Student: The target is a Halobacterial output domain-containing protein from unclassified Caldilineaceae, possibly just one domain of it.

Target: MPVADGNRQAAARQVLAERLSVVPDSLEFVSEQAVQWSDTSLGCPEPDKAYATVIVPGYRITFQHDGSQYEVHTADETGEDATYPPVSCEGG

Starting 90-residue minibinder: RKERIGGFDISEILRVALQPLNRLLSRKDDEDPIRTLDVTIRRANGDNPVRVRIRYDRNDETVTIEMDDGDSSFTVTLSLKDFRRILRRL

The predicted pose of the binder on its target:
């Protein structure tokens, strides 16, 4: 089984922990899936925001917390200087 | 206030369009001195997209940005120095 990028999962975990107001260690990793996002919203568009229609390679990372699953959407780069930082939304 | 095209403020278009190009334009320029890139900008509801064409010209040391919504167009030309300054602030 290939080793996943630990920095990506850690960045995603932090974003979701902030959204849910929980400690990061309380989130259980479920899966990571490679995705080609159709625009720069990374599959989490906000109605009033503008996005560029370019393909962004990235990942859908699923965590479990308190009996529910949550997704974080990322690009390939997820560090402090990432062009498209990880995002989490409903129904991603 | 302000300059608008396609239902967007010009500053909003620049912020969104320039992010996808930042990484490509910071690549070494020992290859093609002139690059042209196209992106389309739209809101999540998809109405009235704006086509943005960017011409990076190392010979003239300029970046030309054309924005077109099908009815109107707007063009701005920046020095590379000013363009890089804007990119750092995105």

How does the binder sit?

Tutor: Every structure and effect on binding here is a model's prediction, not a measurement. The binder's first strand and following loop run alongside a target loop, with T40 and R42 making backbone hydrogen bonds to target T53 and Y51. Binder R43 bonds to the backbone of target D48. On the binder's first helix, E12 and V16 lie against target A50, and Q19 reaches target T83.

Student: Does A44W, in the binder's loop, improve complementarity with the target?

Tutor: No, predicted binding worsens. Alanine rests against target P45, whereas with tryptophan the model finds no reliable placement for the binder. The large ring may not fit there.

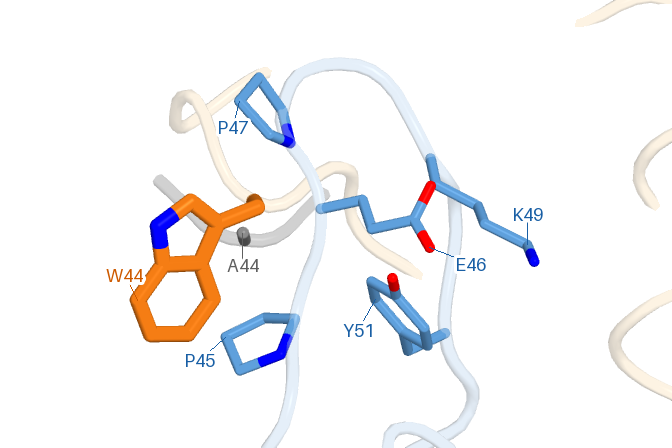
A44W near target P45, E46, P47 and Y51, with the old side chain gray, the new one orange and target residues blue. In every panel, a dashed line is a polar contact in that particular model; the discussion ignores those that don't recur across predictions.

Student: Does T36I give the target a stronger partner than the baseline, our best design so far?

Tutor: No, a computationally equivalent one. Neither residue at this first-strand position keeps contact with the target.

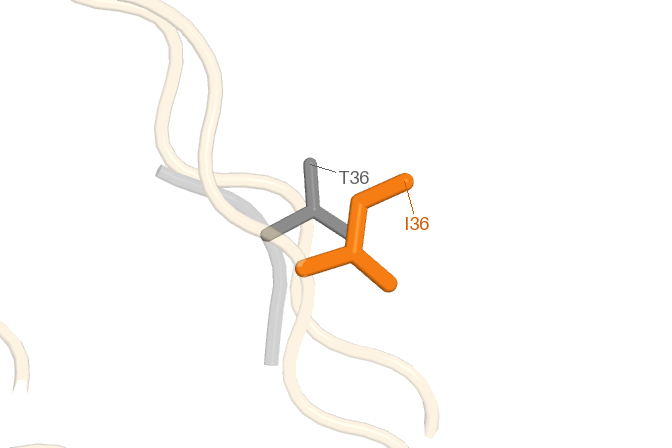
T36I, with no target residue close enough to draw.

Student: How does the Q19E variant fare?

Tutor: About equally, in the model. Glutamate keeps the helix's contact with target T83 and adds Y84, but binder E12 loses target A50 and binder I41 loses target Y51. The changes may offset each other.

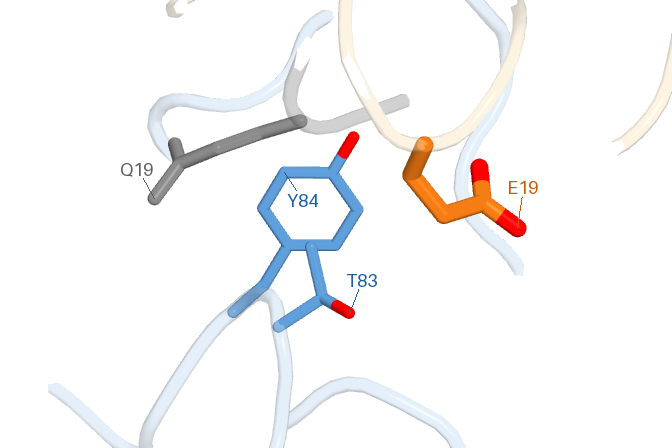
Q19E beside target T83 and Y84.

Student: Does binding survive P20G with R43I intact?

Tutor: No, it is predicted to weaken, and the binder's position becomes uncertain. Helix residue P20 only grazes target A52, V54 and Y84, while isoleucine cannot reproduce arginine's side-chain bond to target D48. Either substitution could be responsible.

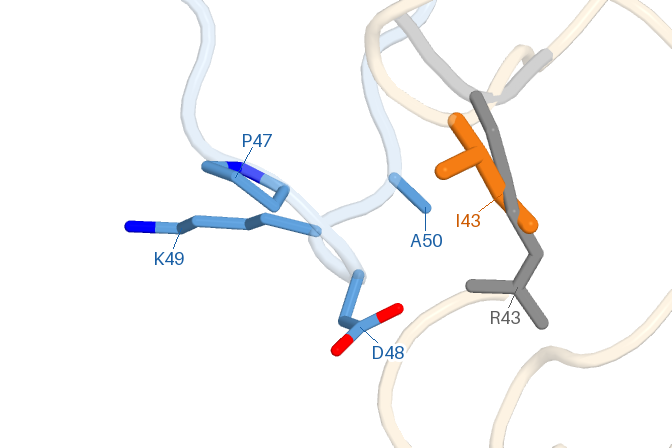
R43I near target P47, D48, K49 and A50.

Student: Do the loop substitutions A44P and N45S hurt or help?

Tutor: They help predicted binding, and this variant becomes the baseline. Where alanine meets target P45, proline lies against E46, P47 and Y51. Asparagine has no lasting contact, but serine hydrogen-bonds to target P47, including backbone to backbone. Binder Q19 also gains target Y84, while binder I41 loses Y51. Proline may steady the loop for those bonds, though the credit belongs to the pair.

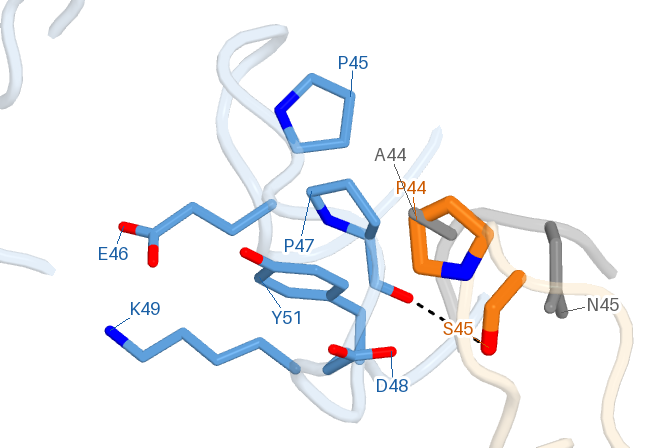
A44P and N45S beside target P45, E46, P47 and Y51.

Student: Is binding impaired by E12L with R43V?

Tutor: Yes, severely in the prediction, with no dependable docking. In the baseline, E12 touches target A50, and R43 lies along target D48, K49 and A50 while bonding to D48's backbone. Both polar side chains turn hydrophobic, so their effects cannot be separated.

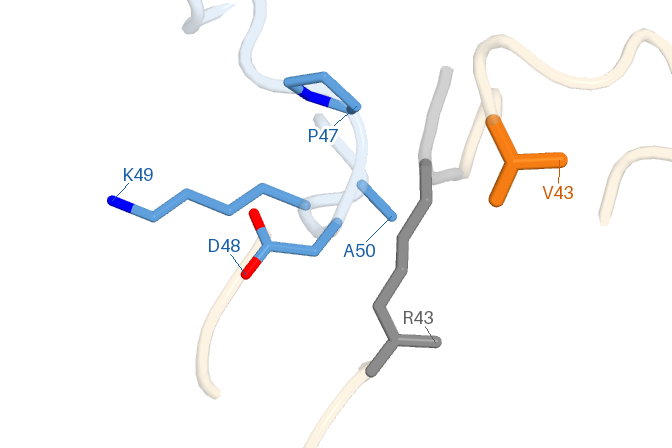
R43V near target D48, K49 and A50.

Student: Does R43E alone improve the fit?

Tutor: No, modelled binding worsens sharply, and no clear arrangement emerges. Glutamate cannot donate arginine's hydrogen bond, and it brings negative charge near the target's acidic D48. Both plausibly matter.

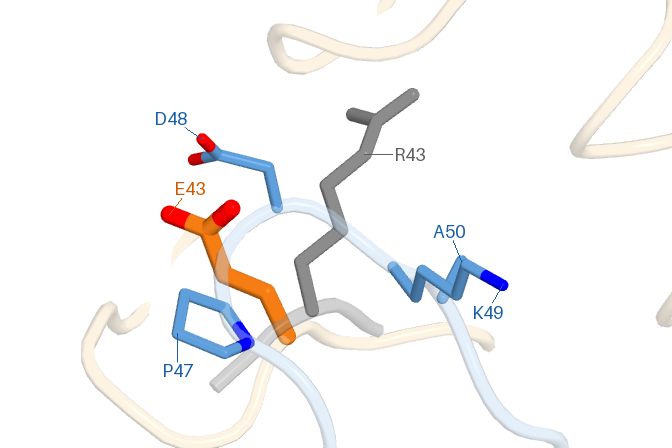
R43E near target D48, K49 and A50.

Student: Does V16P make a stronger partner?

Tutor: No, a much weaker one is expected, without a settled placement. Valine sits against target A50, Y51 and A52. Proline lacks the backbone hydrogen a helix needs, so it probably distorts this contact surface.

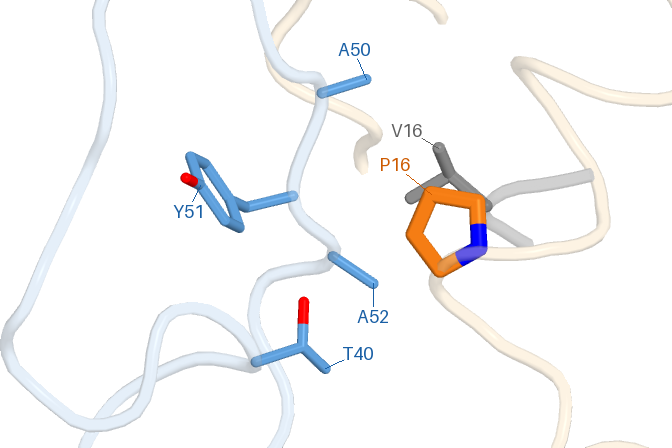
V16P near target A50, Y51 and A52.

Student: How does R43Y fare?

Tutor: Far worse in the model, which cannot place it with confidence. Tyrosine is large and can donate a hydrogen bond, yet it does not stand in for arginine along target D48 to A50. Flexible reach and positive charge may be what count.

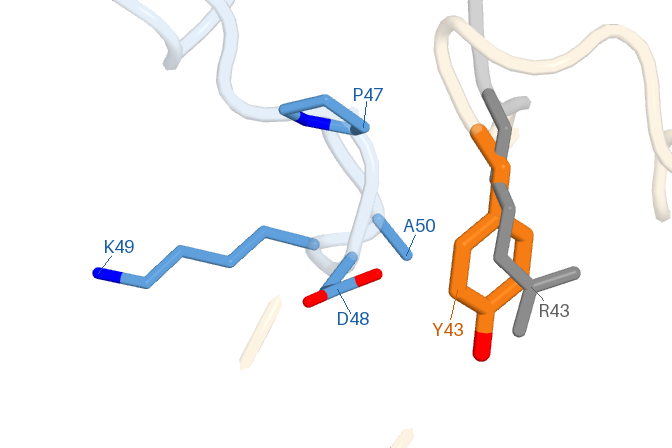
R43Y near target D48, K49 and A50.

Student: Does binding survive E12R intact?

Tutor: No, predicted binding weakens greatly and the docking becomes doubtful. Glutamate's modest contact with target A50 does not explain so large a loss. Positive charge might be unwelcome near target K49 or the binder's own R43, but that is conjecture.

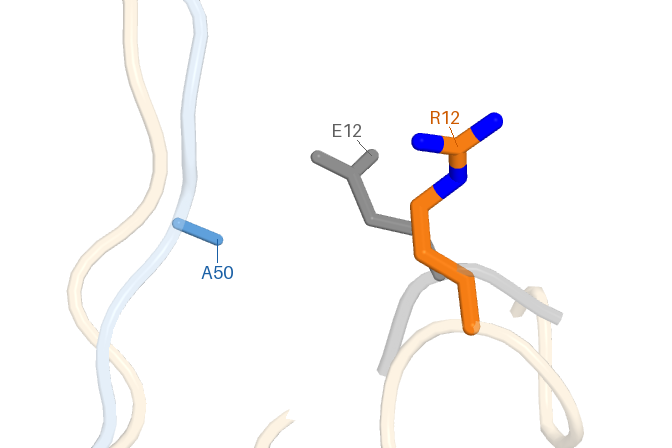
E12R beside target A50.

Student: Do R23F and D68S hurt or help?

Tutor: Neither, by prediction. On the first helix, R23 just brushes target Y84, and phenylalanine finds no stable contact. Position 68, on the binder's third strand, stays off the target either way. The baseline stands.

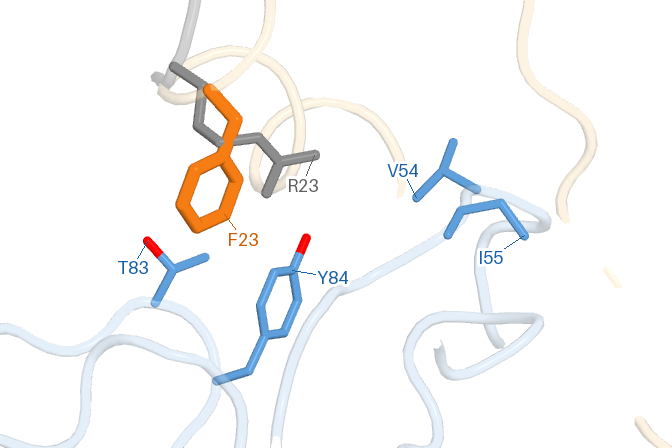
R23F near target V54, T83 and Y84.

Student: Is binding impaired by T40V with I41W?

Tutor: Yes, the model finds it impaired and is unsure where the binder sits. In the baseline's first strand, T40 hydrogen-bonds to target T53 and I41 touches target A52. Valine removes a hydroxyl and tryptophan adds bulk, and either could upset the backbone pairing.

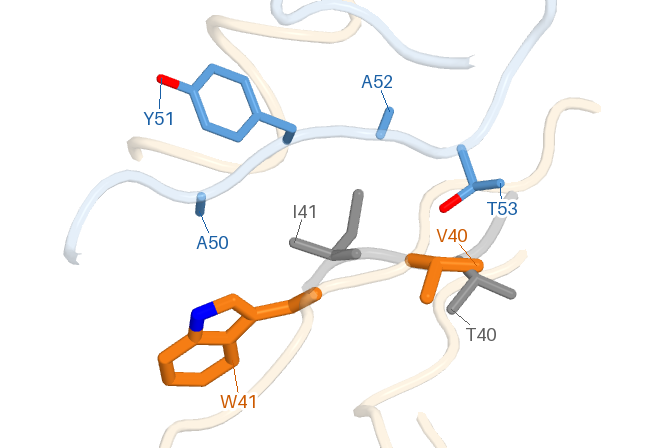
T40V and I41W laid onto the earlier design's pose, near target Y51, A52 and T53.

Student: Does V39F improve complementarity?

Tutor: Yes, predicted binding improves, making this the baseline. Valine on the first strand reaches only target V54, while phenylalanine covers both A52 and V54, and binder I41 shifts from target A52 to A50. The ring probably buries more of this small hydrophobic patch.

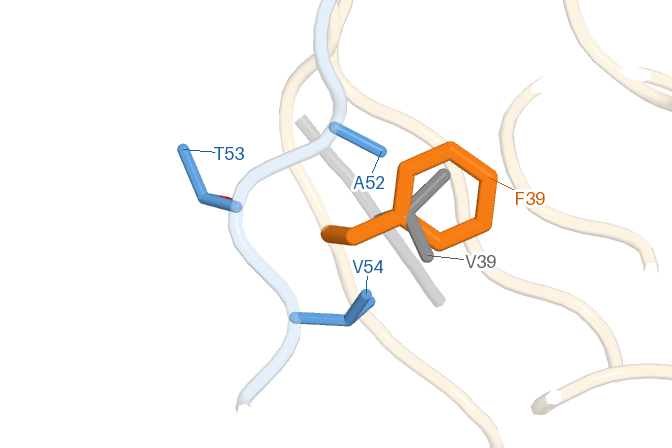
V39F beside target A52, T53 and V54.

Student: Does P20V with R23F give a stronger partner?

Tutor: Yes, a far stronger one in the model, and it is carried forward. V20 keeps proline's contact with target V54 and adds a backbone hydrogen bond to target Y84. Position 23 goes from no steady contact to nestling among target V56, P57, A75, E77, T83 and Y84.

Binder N22 now hydrogen-bonds to target T83, R27 forms a salt bridge with target D76, and E12 regains target A50. Binder V16 gives up target Y51 and a bond to Y84, and I41 leaves A50.

Since R23F brings no predicted gain in the earlier variant, removing proline may let the helix seat the ring. However, F39 is also new since then, and P20V is not tested alone.

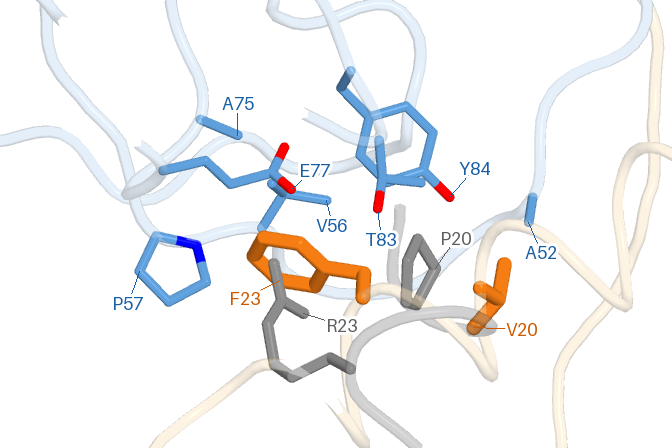
R23F and P20V, with the old binder laid onto the new pose, near target V56, P57, A75 and Y84.

Student: How does S26R with I86L fare?

Tutor: About equally, as computed. Serine on the first helix skims target E77, whereas arginine bonds to the backbone of target D81. Binder V16 loses target A50, and position 86, on the second helix, stays off the interface. An extra hydrogen bond need not bring a net gain.

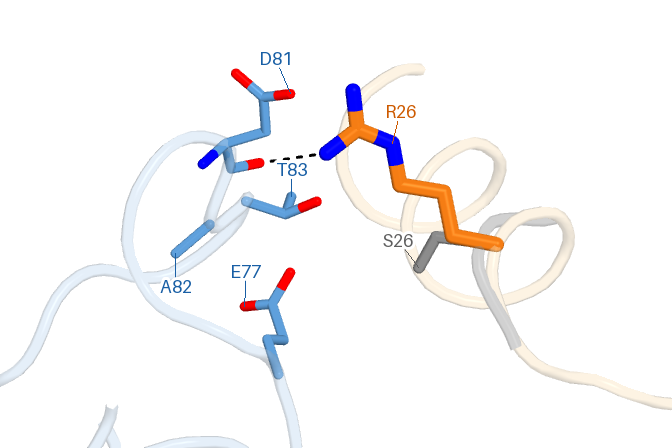
S26R near target E77, D81 and T83.

Student: Does binding survive F39A with R42I intact?

Tutor: No, it is expected to weaken greatly. Alanine scarcely reaches the target A52 and V54 that phenylalanine covers. In the loop, I42 keeps the backbone bond to target Y51 and the contact with T53, and also leans on Y51. Binder F23 loses target A75 and E77, and E12 loses A50, though V16 regains Y51. Losing the ring at 39 seems the likelier cause, but neither substitution is isolated.

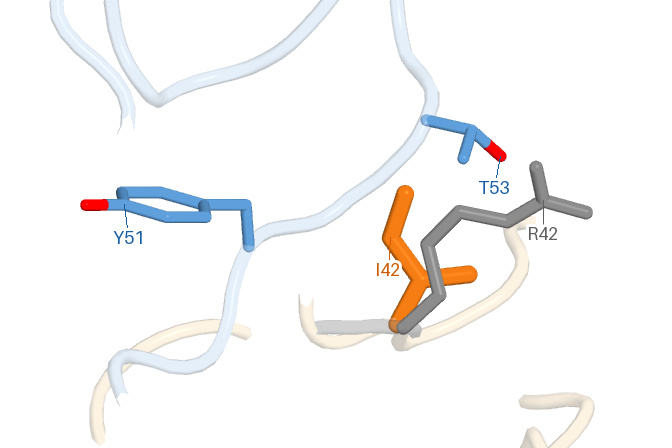
R42I beside target Y51 and T53.

Student: Do S26R and G46S hurt or help?

Tutor: Neither, in the prediction. Arginine again trades a faint touch on target E77 for a bond to D81's backbone, and binder V16 again loses target A50. Loop position 46 holds no contact as glycine or serine.

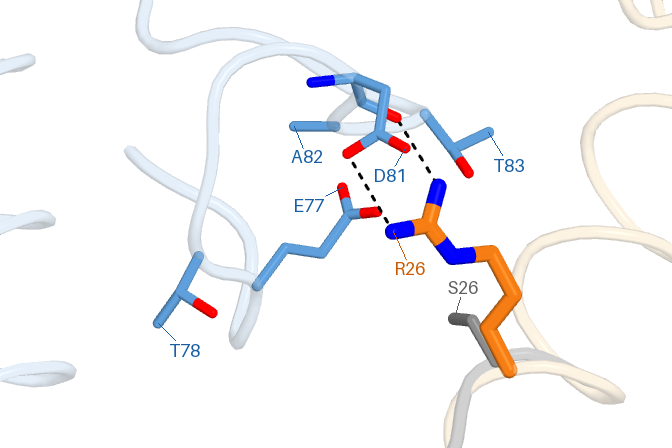
S26R near target E77, T78 and D81.

Student: Is binding impaired by E3P with D9P?

Tutor: No, modelled binding is preserved. Both loop positions stay off the target, before and after. Binder E12 loses target A50 and R43 loses target D48, hydrogen bond included, so those contacts alone probably do not explain why 12 and 43 are so sensitive.

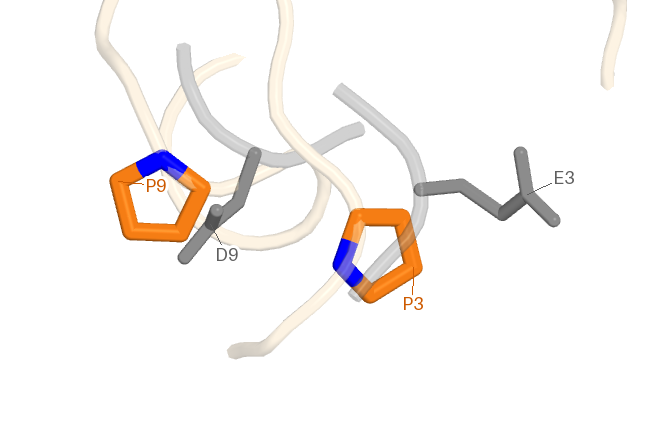
E3P and D9P, with no target residue close enough to draw.

Student: Does S26D with R27G improve complementarity?

Tutor: No, predicted binding worsens. Serine's faint contact with target E77 disappears, as do loop residue R27's salt bridge to target D76 and contact with P57. Binder F23 also loses target A75, E77 and T83. Removing a positive charge and adding a negative one probably suits this acidic patch poorly.

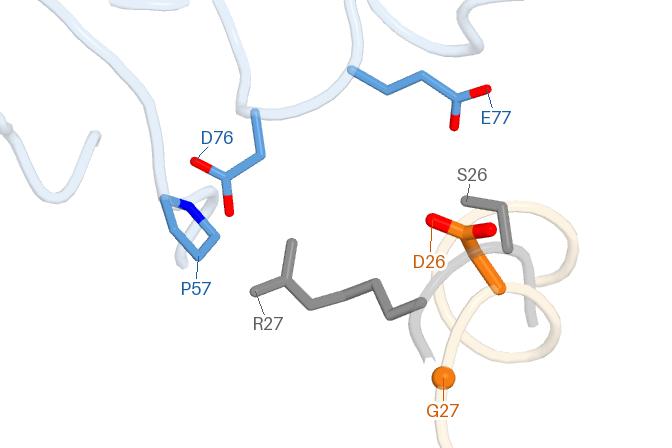
R27G and S26D near target P57, D76 and E77.

Student: Which design is best overall?

Tutor: The one carrying P20V, R23F, V39F, A44P and N45S, with a confidently modelled interface and far better predicted binding than the start.

Sequence: RKERIGGFDISEILRVALQVLNFLLSRKDDEDPIRTLDFTIRRPSGDNPVRVRIRYDRNDETVTIEMDDGDSSFTVTLSLKDFRRILRRL

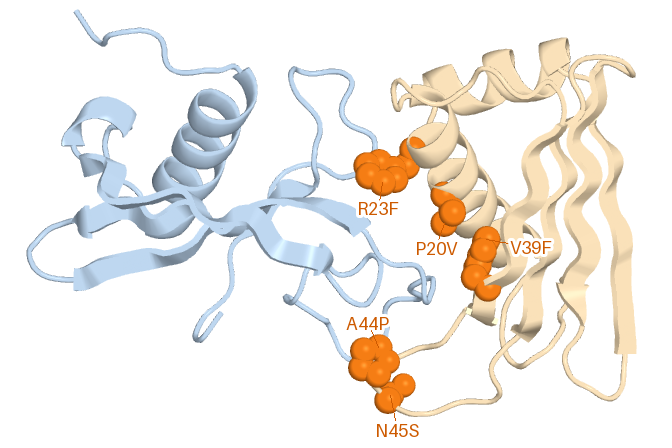
The whole final complex, with the target pale blue, the binder pale orange and side chains that differ from the start as orange spheres.

Student: What does this target want from a binder?

Tutor: The predictions favor backbone pairing from binder T40, R42 and S45 to target T53, Y51 and P47, with proline at 44 accompanying the serine. They favor two aromatic anchors: F39 over target A52 and V54, and F23, together with V20, in the pocket around target V56, P57, A75 and Y84. They also favor keeping binder V16 against target A50 and A52, glutamate at 12, and arginines at 43 and 27, near the target's acidic D48 and D76.

They argue against replacing R43, and against arginine at 12, proline at 16 and tryptophan at 44. The pairs T40V with I41W, F39A with R42I, and S26D with R27G also look best avoided, while the substitutions away from the interface make little predicted difference.